# Tuning a nanobody against an ArnR1-like winged helix-turn-helix protein

The surface this nanobody covers is mostly helical. It runs along the target's N-terminal stretch, where aromatic and aliphatic side chains are exposed, and reaches a neighbouring patch rich in charged residues. The target is an ArnR1-like winged helix-turn-helix domain-containing protein from Adhaeribacter, and the sequence here may be just one domain of it.

Target: MNLNFTNYQKYTNHLISAEQKQFDQHRKHILQFCRDAQSRCAILKHIEVAESYENYKKYIVRLITERFLNYTDPRHPQSPKQTFVITQKGLNYLKAIS

Starting nanobody: QVQLVESGGGLVQAGDSLRLSCAASGRTYIIDIFGWFRQALGKEREFVAVISSSGGRAYYTDSVKGRFTISRDNAKNTVYLQMNSLKPEDTAVYYCARKVLVDDERTGEERLVQYWGQGTQVTVSS

Predicted structure:
């Protein structure tokens, strides 16, 4: 076994563990909250992050892209009344980590 | 689909600098670790550097510490390797590496997937 490859695995494992734990906590809290449909502002307030477009992309759009969340009104994705709700994939995820 | 395209390699003299780039395609991921490896002729591929998803933390193999700097521009989905004070022993094909967390759409199962670029040649003459 290459000692240099062992160090790579150690460093990546450390980086991934810390980043995954933080993301998992936010994802869990958002999905639990979105068992009922919730607005962008309510979600970001619930996880205590600033209401910015960057945080909307980081925390909400990403979960939509990964299909954990979905729009309640997919015909009008830009609607100011848009809300977001957990998908079946999201429910399966919450069950798997309980 | 993820593709990684390295650029910036070439022939330089000892003491010179080069900057390698690796442009990544595909979607963004919450866990998105980039790294650089190199493979000299007749040797195994070896780790050079790795950078966190945010860019805030990096690790290096000992032989390049103080000379090489890994960085990333997340807006461009691009990672860089700044190579200063190059030595003939740095001669190698340099490979971009990307490790991401993906999930199965049907089960929600998460797994880490490793991607590699095609490589770019760096040759340092004495």
């Amino acid at each position: 076994m290459n000692l240099n490859f062992t160090n790579y695995q150690k460093y990546t494992n450390h980086l991934i563990s810390a980043e995954q734990k933080q993301f998992d906590q936010h994802r869990k809290h958002i999905l639990q909250f979105c068992r009922d449909a919730q607005s962008r502002c309510a979600i970001l307030k619930h996880i205590e992050v600033a209401e910015s477009y960057e945080n909307y992309k980081k925390y909400i759009v990403r979960l939509i892209t990964e299909r954990f969340l979905n729009y309640t009104d997919p015909r009008h994705p830009q609607s100011p009344k848009q809300t977001f709700v957990i998908t079946q994939k999201g429910l399966n995820y919450l069950k798997a980590i309980s | 689909q993820v593709q990684l395209v390295e650029s910036g390699g070439g022939l330089v003299q000892a003491g010179d600098s080069l900057r390698l780039s690796c442009a990544a395609s595909g979607r963004t991921y919450i866990i998105d670790i980039f790294g650089w490896f190199r493979q000299a002729l007749g040797k195994e591929r070896e780790f050079v550097a790795v950078i966190s998803s945010s860019g805030g933390r990096a690790y290096y193999t000992d032989s390049v510490k103080g000379r090489f700097t890994i960085s990333r521009d997340n807006a461009k989905n691009t990672v860089y390797l700044q190579m200063n004070s190059l030595k003939p022993e740095d001669t190698a094909v340099y490979y971009c590496a990307r490790k991401v967390l993906v999930d199965d759409e049907r089960t929600g199962e998460e797994r880490l997937v490793q991607y590699w670029g095609q490589g770019t040649q760096v040759t340092v003459s004495s």

Every structure and binding outcome below is a prediction, with nothing measured in the lab. Numbering is sequential along each chain and follows no antibody scheme.

At the start, the binder's framework residues F37, F47 and W116 cover the target's F5, Y8 and Y11. The CDRs gather around target L15, I16 and E19, and reach toward F23, R62 and E66. Each trial makes one or more substitutions in the incumbent, meaning the best design so far, and is compared with it.

## Trial 1: D103T

D103T gives a better predicted binder and becomes the incumbent. In CDR3, the aspartate sits close to target E66, putting negative charge beside negative charge. Threonine is neutral and forms a hydrogen bond with target R62. Relief of the repulsion and the new bond probably both help, though one substitution cannot separate the two effects.

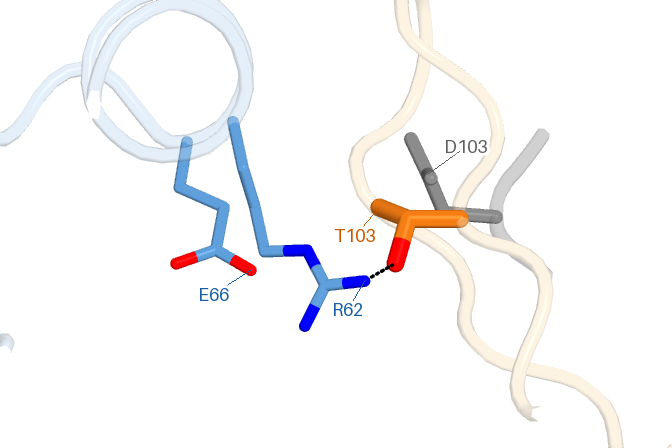
D103T near target R62 and E66, with the old binder laid onto the new pose, the old side chain in gray, the new one in orange and target residues in blue. In every panel, a dashed line is a polar contact in that particular model; the text goes by what most predictions agree on, which may be fewer bonds.

## Trial 2: Y29L/R57E

With Y29L/R57E, predicted binding is about the same, so the incumbent stays. In CDR1, Y29 has no consistent contact, whereas L29 makes a backbone hydrogen bond with target E66. In CDR2, E57 rests on target L15 as the arginine does and adds a hydrogen bond to H14. Elsewhere, contacts form with target Q20, R67 and Y93, while some with E19 and N4 disappear. The gains and losses may simply cancel.

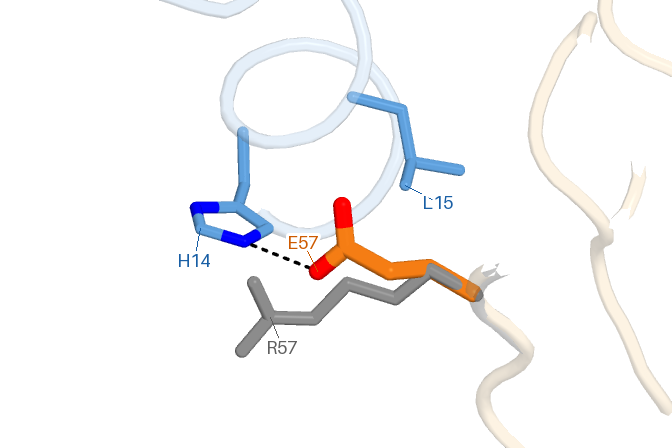
R57E beside target H14 and L15, with the old binder laid onto the new pose.

## Trial 3: I33L/R57I/E105R

The I33L/R57I/E105R variant is a better predicted binder, and all three substitutions carry forward. In CDR1, L33 keeps the isoleucine's contacts with target L15 and I16 and also reaches T12, while the binder's V50 shifts from L15 to Y8. I57 offers a purely hydrophobic partner for target L15 in place of a charged one. CDR3 position 105 only grazes target T65 with either charge. Fuller packing along the helix is a plausible explanation, but the credit belongs to the set.

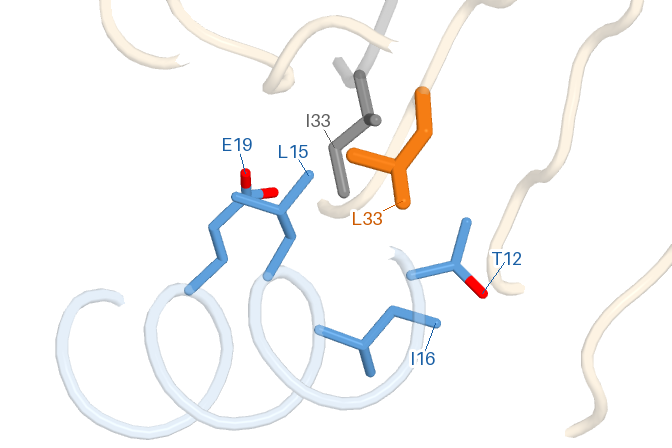
I33L against target T12, L15, I16 and E19.

## Trial 4: T28N/E110T

T28N/E110T makes no appreciable difference to predicted binding and is not kept. In CDR1, T28 brushes target K57 and K58, and N28 settles more firmly against K57. In CDR3, position 110 trades a faint contact with target Q20 for one with E66. The binder's K99 also loses a hydrogen bond to target T12. Both substitutions lie at the rim, which may explain their small effect.

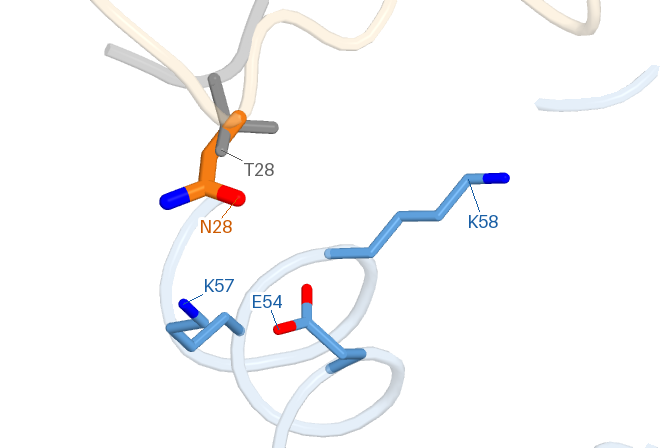
T28N near target E54, K57 and K58.

## Trial 5: Y59M/Q114M

Y59M/Q114M yields a poorer predicted binder and is discarded. The CDR2 tyrosine spans target Y11 and L15, while methionine holds only Y11. In CDR3, M114 still lies against target Y8 but lacks the glutamine's hydrogen bond. Framework F47 gains a backbone hydrogen bond with target N4, which evidently does not compensate. Losing the broad ring, the polar contact or both could account for the drop.

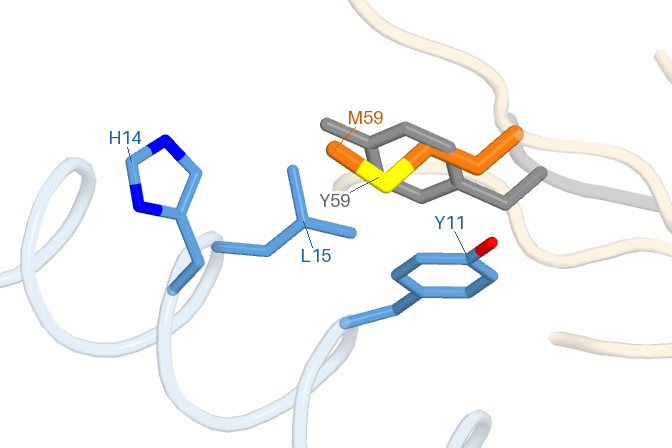
Y59M beside target Y11, H14 and L15.

## Trial 6: L33I/R105E

Reverting two positions with L33I/R105E produces a poorer predicted binder, so L33 and R105 remain. I33 no longer reaches target T12, the binder's V50 moves from Y8 back to L15, and K99 loses its hydrogen bond to T12. Position 105 stays marginal against target T65.

Because I57 is still present, the earlier gain appears to depend at least partly on this pair. The contacts point toward leucine's branching pattern, although the charge at 105 could matter over a longer range.

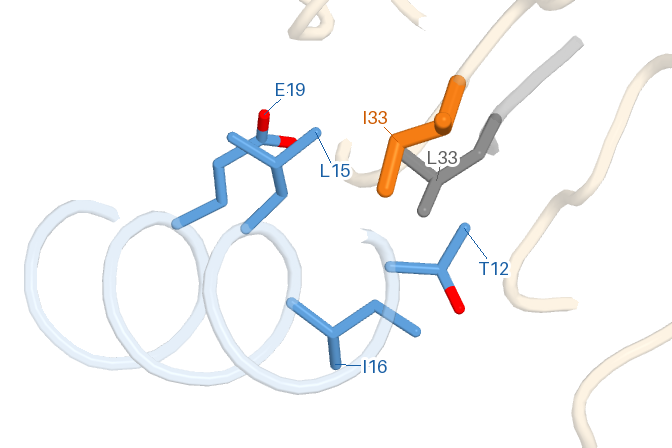
L33I against target T12, L15, I16 and E19.

## Trial 7: T28N/F34M/S54N

T28N/F34M/S54N is a comparable predicted binder, and the incumbent holds. N28 skims target E54 and K57, where threonine skims K57 and K58. Neither position 34 in CDR1 nor 54 in CDR2 engages the target consistently, before or after. Being in a CDR does not by itself put a residue in the interface.

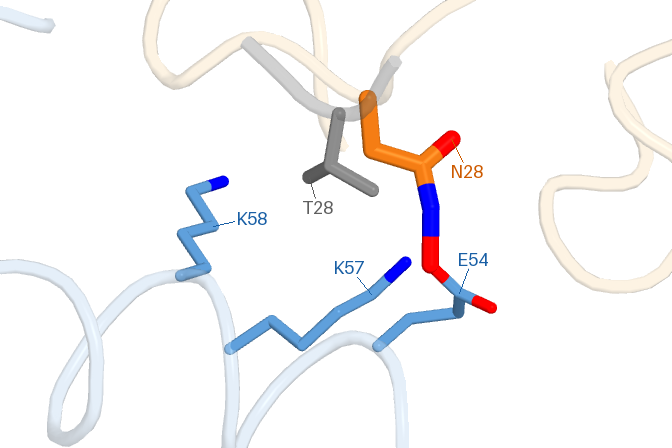
T28N with target E54, K57 and K58.

## Trial 8: S52P

S52P alone makes a poorer predicted binder and is dropped. In CDR2, proline keeps the serine's contact with target L15 and adds E19, and a few other contacts appear elsewhere. The framework's grip changes, however: F37 leaves target F5, and E46 loses its packing and hydrogen bond with N4. Proline restricts the backbone and has no amide hydrogen, so it may reshape the loop enough to shift how the nanobody sits.

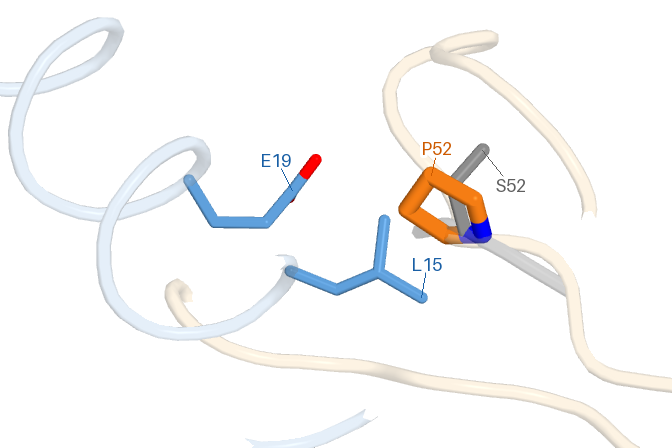
S52P next to target L15 and E19.

## Trial 9: S54N/E110T

Predicted binding is essentially unchanged by S54N/E110T, and neither substitution is adopted. Position 54 remains off the target, and 110 again swaps a glancing contact with target Q20 for one with E66. The binder's E46, F47 and T61 all lose contacts with target N4 at no clear cost, suggesting that this end of the interface has some slack.

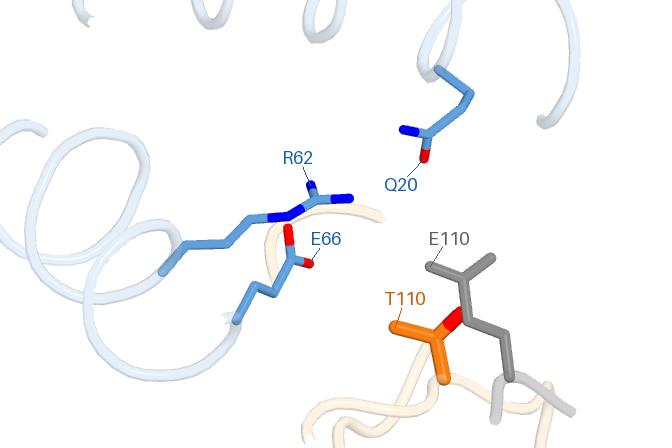
E110T near target Q20, R62 and E66.

## Trial 10: I30L/I57V

I30L/I57V comes out level with the incumbent in predicted binding and is set aside. In CDR1, L30 lies against target F23 and R62 as isoleucine does, and also reaches K58. V57 still covers target L15 despite being one carbon smaller. These conservative swaps preserve the existing packing, and the added contact brings no evident benefit.

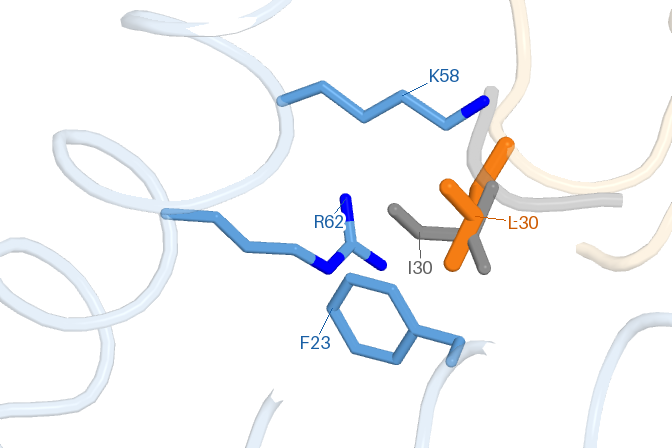
I30L among target F23, K58 and R62.

## Trial 11: I30W/S53M/I57Y

I30W/S53M/I57Y is a much poorer predicted binder and goes no further. W30 keeps target R62 but exchanges F23 for Q20. In CDR2, M53 reaches target K58 and retains the backbone hydrogen bond with E19, but loses the one made by the serine hydroxyl. Y57 hardly meets target L15, and the binder's E110 ends up near the like-charged E66. Three bulkier side chains may be more than this surface can accommodate, though none can be singled out.

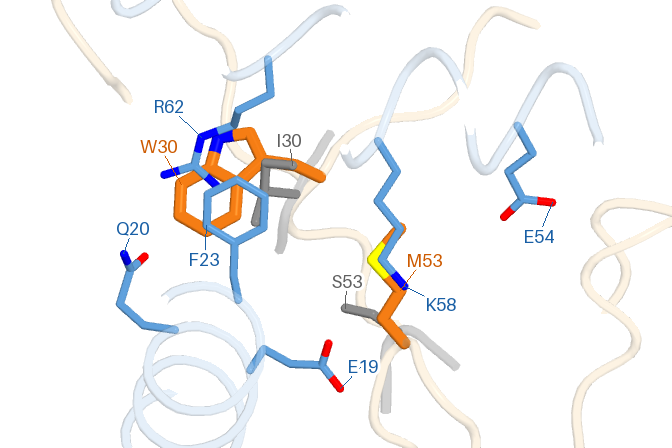
I30W and S53M, with target E19, Q20, F23, E54, K58 and R62.

## Trial 12: I30G/E110T

I30G/E110T gives a much better predicted binder, which takes over as the incumbent. Glycine gives up the packing on target F23 and only grazes R62, yet its CDR1 neighbours gain: R27 forms a salt bridge with target E54, and Y29 leans on K57. In CDR3, T110 now sits against target E66, and T103 against T65.

Removing the side chain at 30 may let CDR1 bend closer to the target, while a neutral residue at 110 should suit E66 better than glutamate. E110T has shown no benefit in its earlier combinations, which points to glycine or to the two acting together.

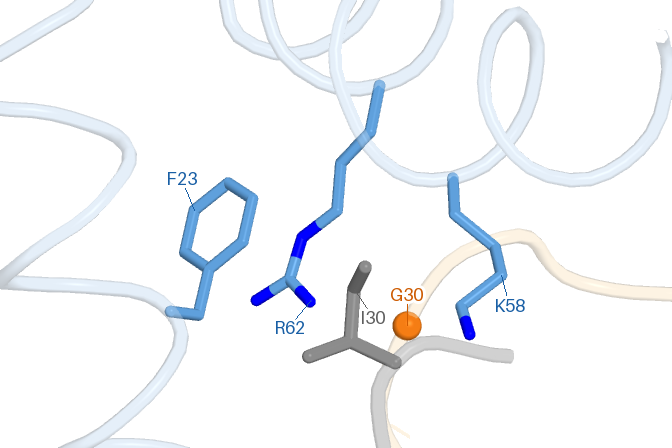
I30G near target F23, K58 and R62.

## Trial 13: G30Q

G30Q is a far poorer predicted binder, so the glycine stays. Locally, glutamine looks attractive, since it packs against target F23 and R62 and hydrogen-bonds to R62. But the binder's R27 loses its salt bridge with E54, Y29 leaves K57, and T110 leaves E66.

This single substitution shows that position 30 matters. Glycine's small size or backbone freedom seems to allow a loop arrangement worth more than the contacts a side chain makes here.

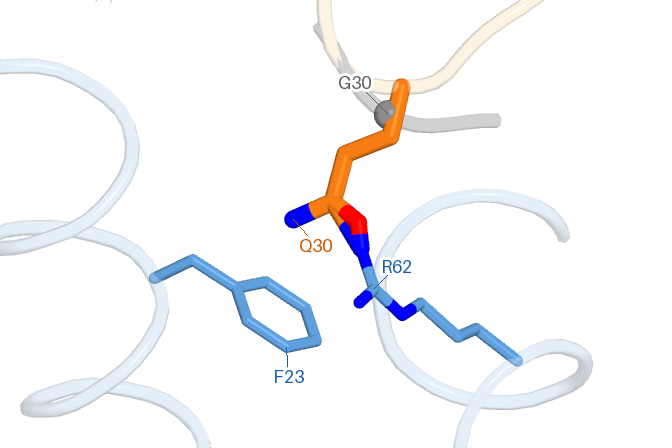
G30Q beside target F23 and R62.

## Trial 14: F34M/S54N

F34M/S54N leaves predicted binding about where it is, and the incumbent continues. Neither position has a lasting contact with the target in either version. The salt bridge from binder R27 to target E54 disappears without a clear penalty, so that bridge alone is unlikely to explain the value of G30.

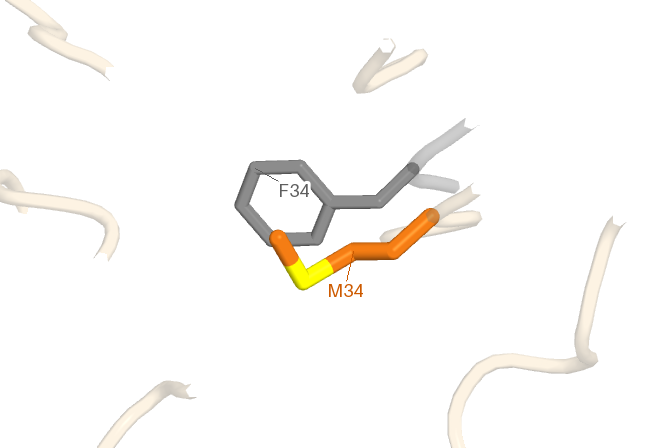
F34M, with no target residue close enough to be drawn.

## Trial 15: T28N/S54N/Q114N

The T28N/S54N/Q114N design is an equivalent predicted binder and is not carried forward. Positions 28 and 54 stay clear of the target. The shorter N114 loses the hydrogen bond to target Y8 and scarcely touches the ring, while binder K99 picks up packing against T12. That bond seems dispensable here, which casts more suspicion on Y59M in trial 5, although the backgrounds differ.

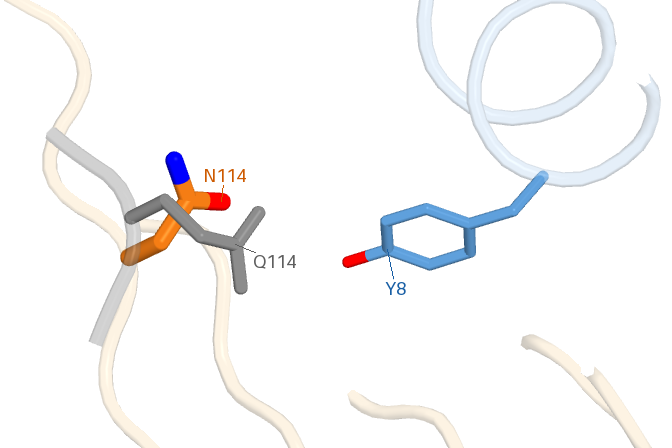
Q114N next to target Y8.

## Trial 16: S54N

On its own, S54N has no clear effect on predicted binding, and serine is retained. Neither side chain makes a stable contact with the target, in keeping with the neutral combinations containing this substitution. The binder's V50 loses its contact with target Y8, apparently at little cost.

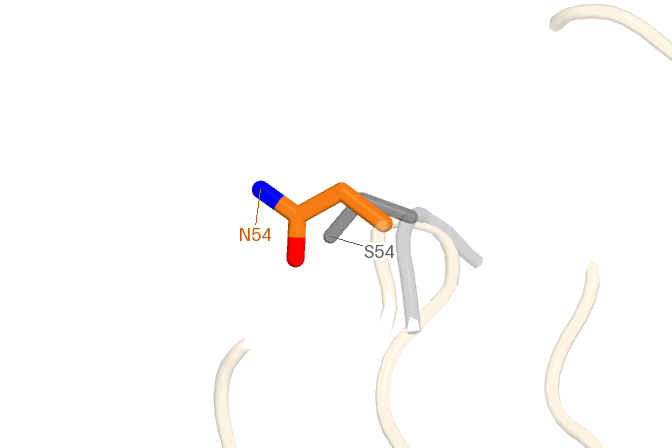
S54N, with no target residue near enough to be shown.

## Trial 17: L33I/R105V/Q114H

L33I/R105V/Q114H results in a poorer predicted binder, leaving the incumbent in place. V105 keeps the backbone hydrogen bond that R105 now makes with target R67, and H114 reproduces glutamine's packing and hydrogen bond with Y8. The visible loss is again between position 33 and target T12. This strengthens the case for leucine, but both trials with L33I also remove R105, so the arginine cannot be ruled out.

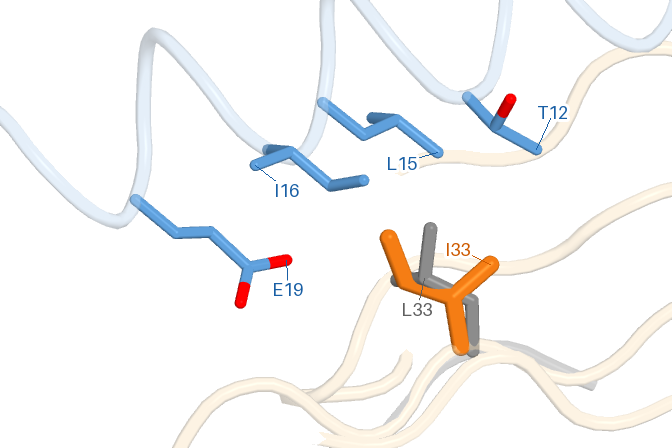
L33I alongside target T12, L15, I16 and E19.

## Trial 18: D104N/Q114N

D104N/Q114N is neither a better nor a poorer predicted binder, so it is passed over. In CDR3, D104 has no regular contact, and N104 only brushes target T65. N114 once more gives up the hydrogen bond and most of the contact with target Y8, as binder K99 gains T12. The repeat supports some tolerance at 114.

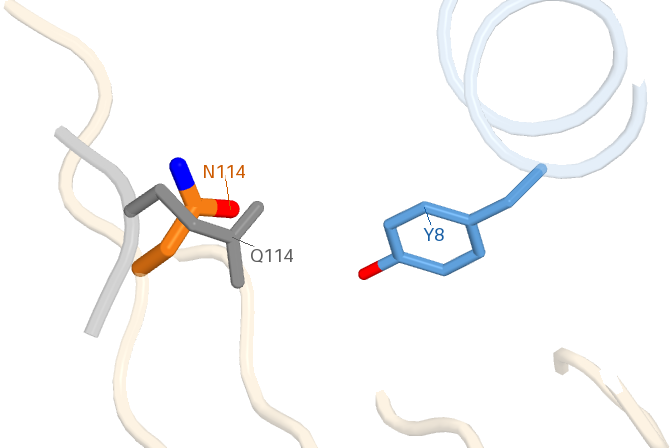
Q114N beside target Y8.

## Trial 19: I31V/R106E/G108E

With I31V/R106E/G108E, the design is a much poorer predicted binder and is rejected. In CDR1, V31 keeps the contact with target I16. In CDR3, E106 loses the arginine's light touch on target R67, and E108 forms a salt bridge with K89 where glycine skims T65, E66, R67 and K89. Meanwhile, binder T103 comes off T65, R105 loses its backbone hydrogen bond with R67, and R27 loses E54.

Added negative charge near target E66, or the loss of a flexible glycine, may displace CDR3. A cost from the smaller V31 is also possible.

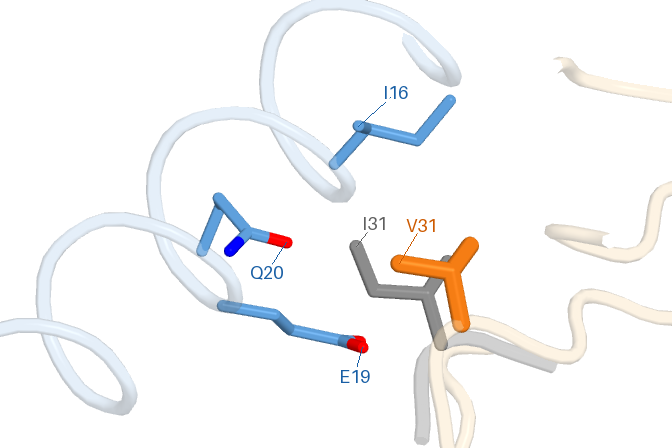
I31V near target I16, E19 and Q20.

## The final design

The best design is the one from trial 12, carrying I30G/I33L/R57I/D103T/E105R/E110T. It is a much better predicted binder than the starting nanobody, and its interface is modelled with confidence.

Final nanobody: QVQLVESGGGLVQAGDSLRLSCAASGRTYGIDLFGWFRQALGKEREFVAVISSSGGIAYYTDSVKGRFTISRDNAKNTVYLQMNSLKPEDTAVYYCARKVLVTDRRTGETRLVQYWGQGTQVTVSS

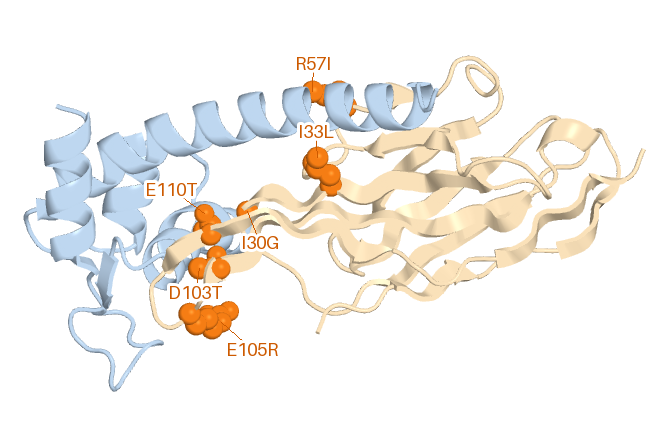
The whole final complex, with the target in pale blue, the binder in pale orange and the side chains that differ from the start as orange spheres.

## What this target wants from a binder

The predictions favor hydrophobic cover along the target's N-terminal helical surface. Binder F37, F47 and W116, none of them varied here, meet the aromatic patch of F5, Y8 and Y11. Target L15 and I16 are covered by I31, L33, I57, Y59 and L112. Leucine, which also reaches T12, looks preferable to isoleucine at 33. A modest aliphatic side chain suits 57, and the tyrosine at 59 appears worth keeping. Small polar residues fit at 52 and 53, with S53 hydrogen-bonding to target E19.

At the charged patch, the predictions favor glycine at binder position 30, which seems to let R27 and Y29 reach target E54 and K57. They also favor neutral threonines at 103 and 110, beside target E66, in a CDR3 whose backbone meets R67 at position 105. Positions 28, 34, 54 and 104 tolerate the substitutions tried, and 114 accepts asparagine.

The predictions argue against proline at 52 and against replacing G30. Less certainly, since those substitutions come in groups, they discourage bulk at 53 and 57 and extra acidic residues in CDR3. A new hydrogen bond or salt bridge is expected to help only if the surrounding loop keeps its fit.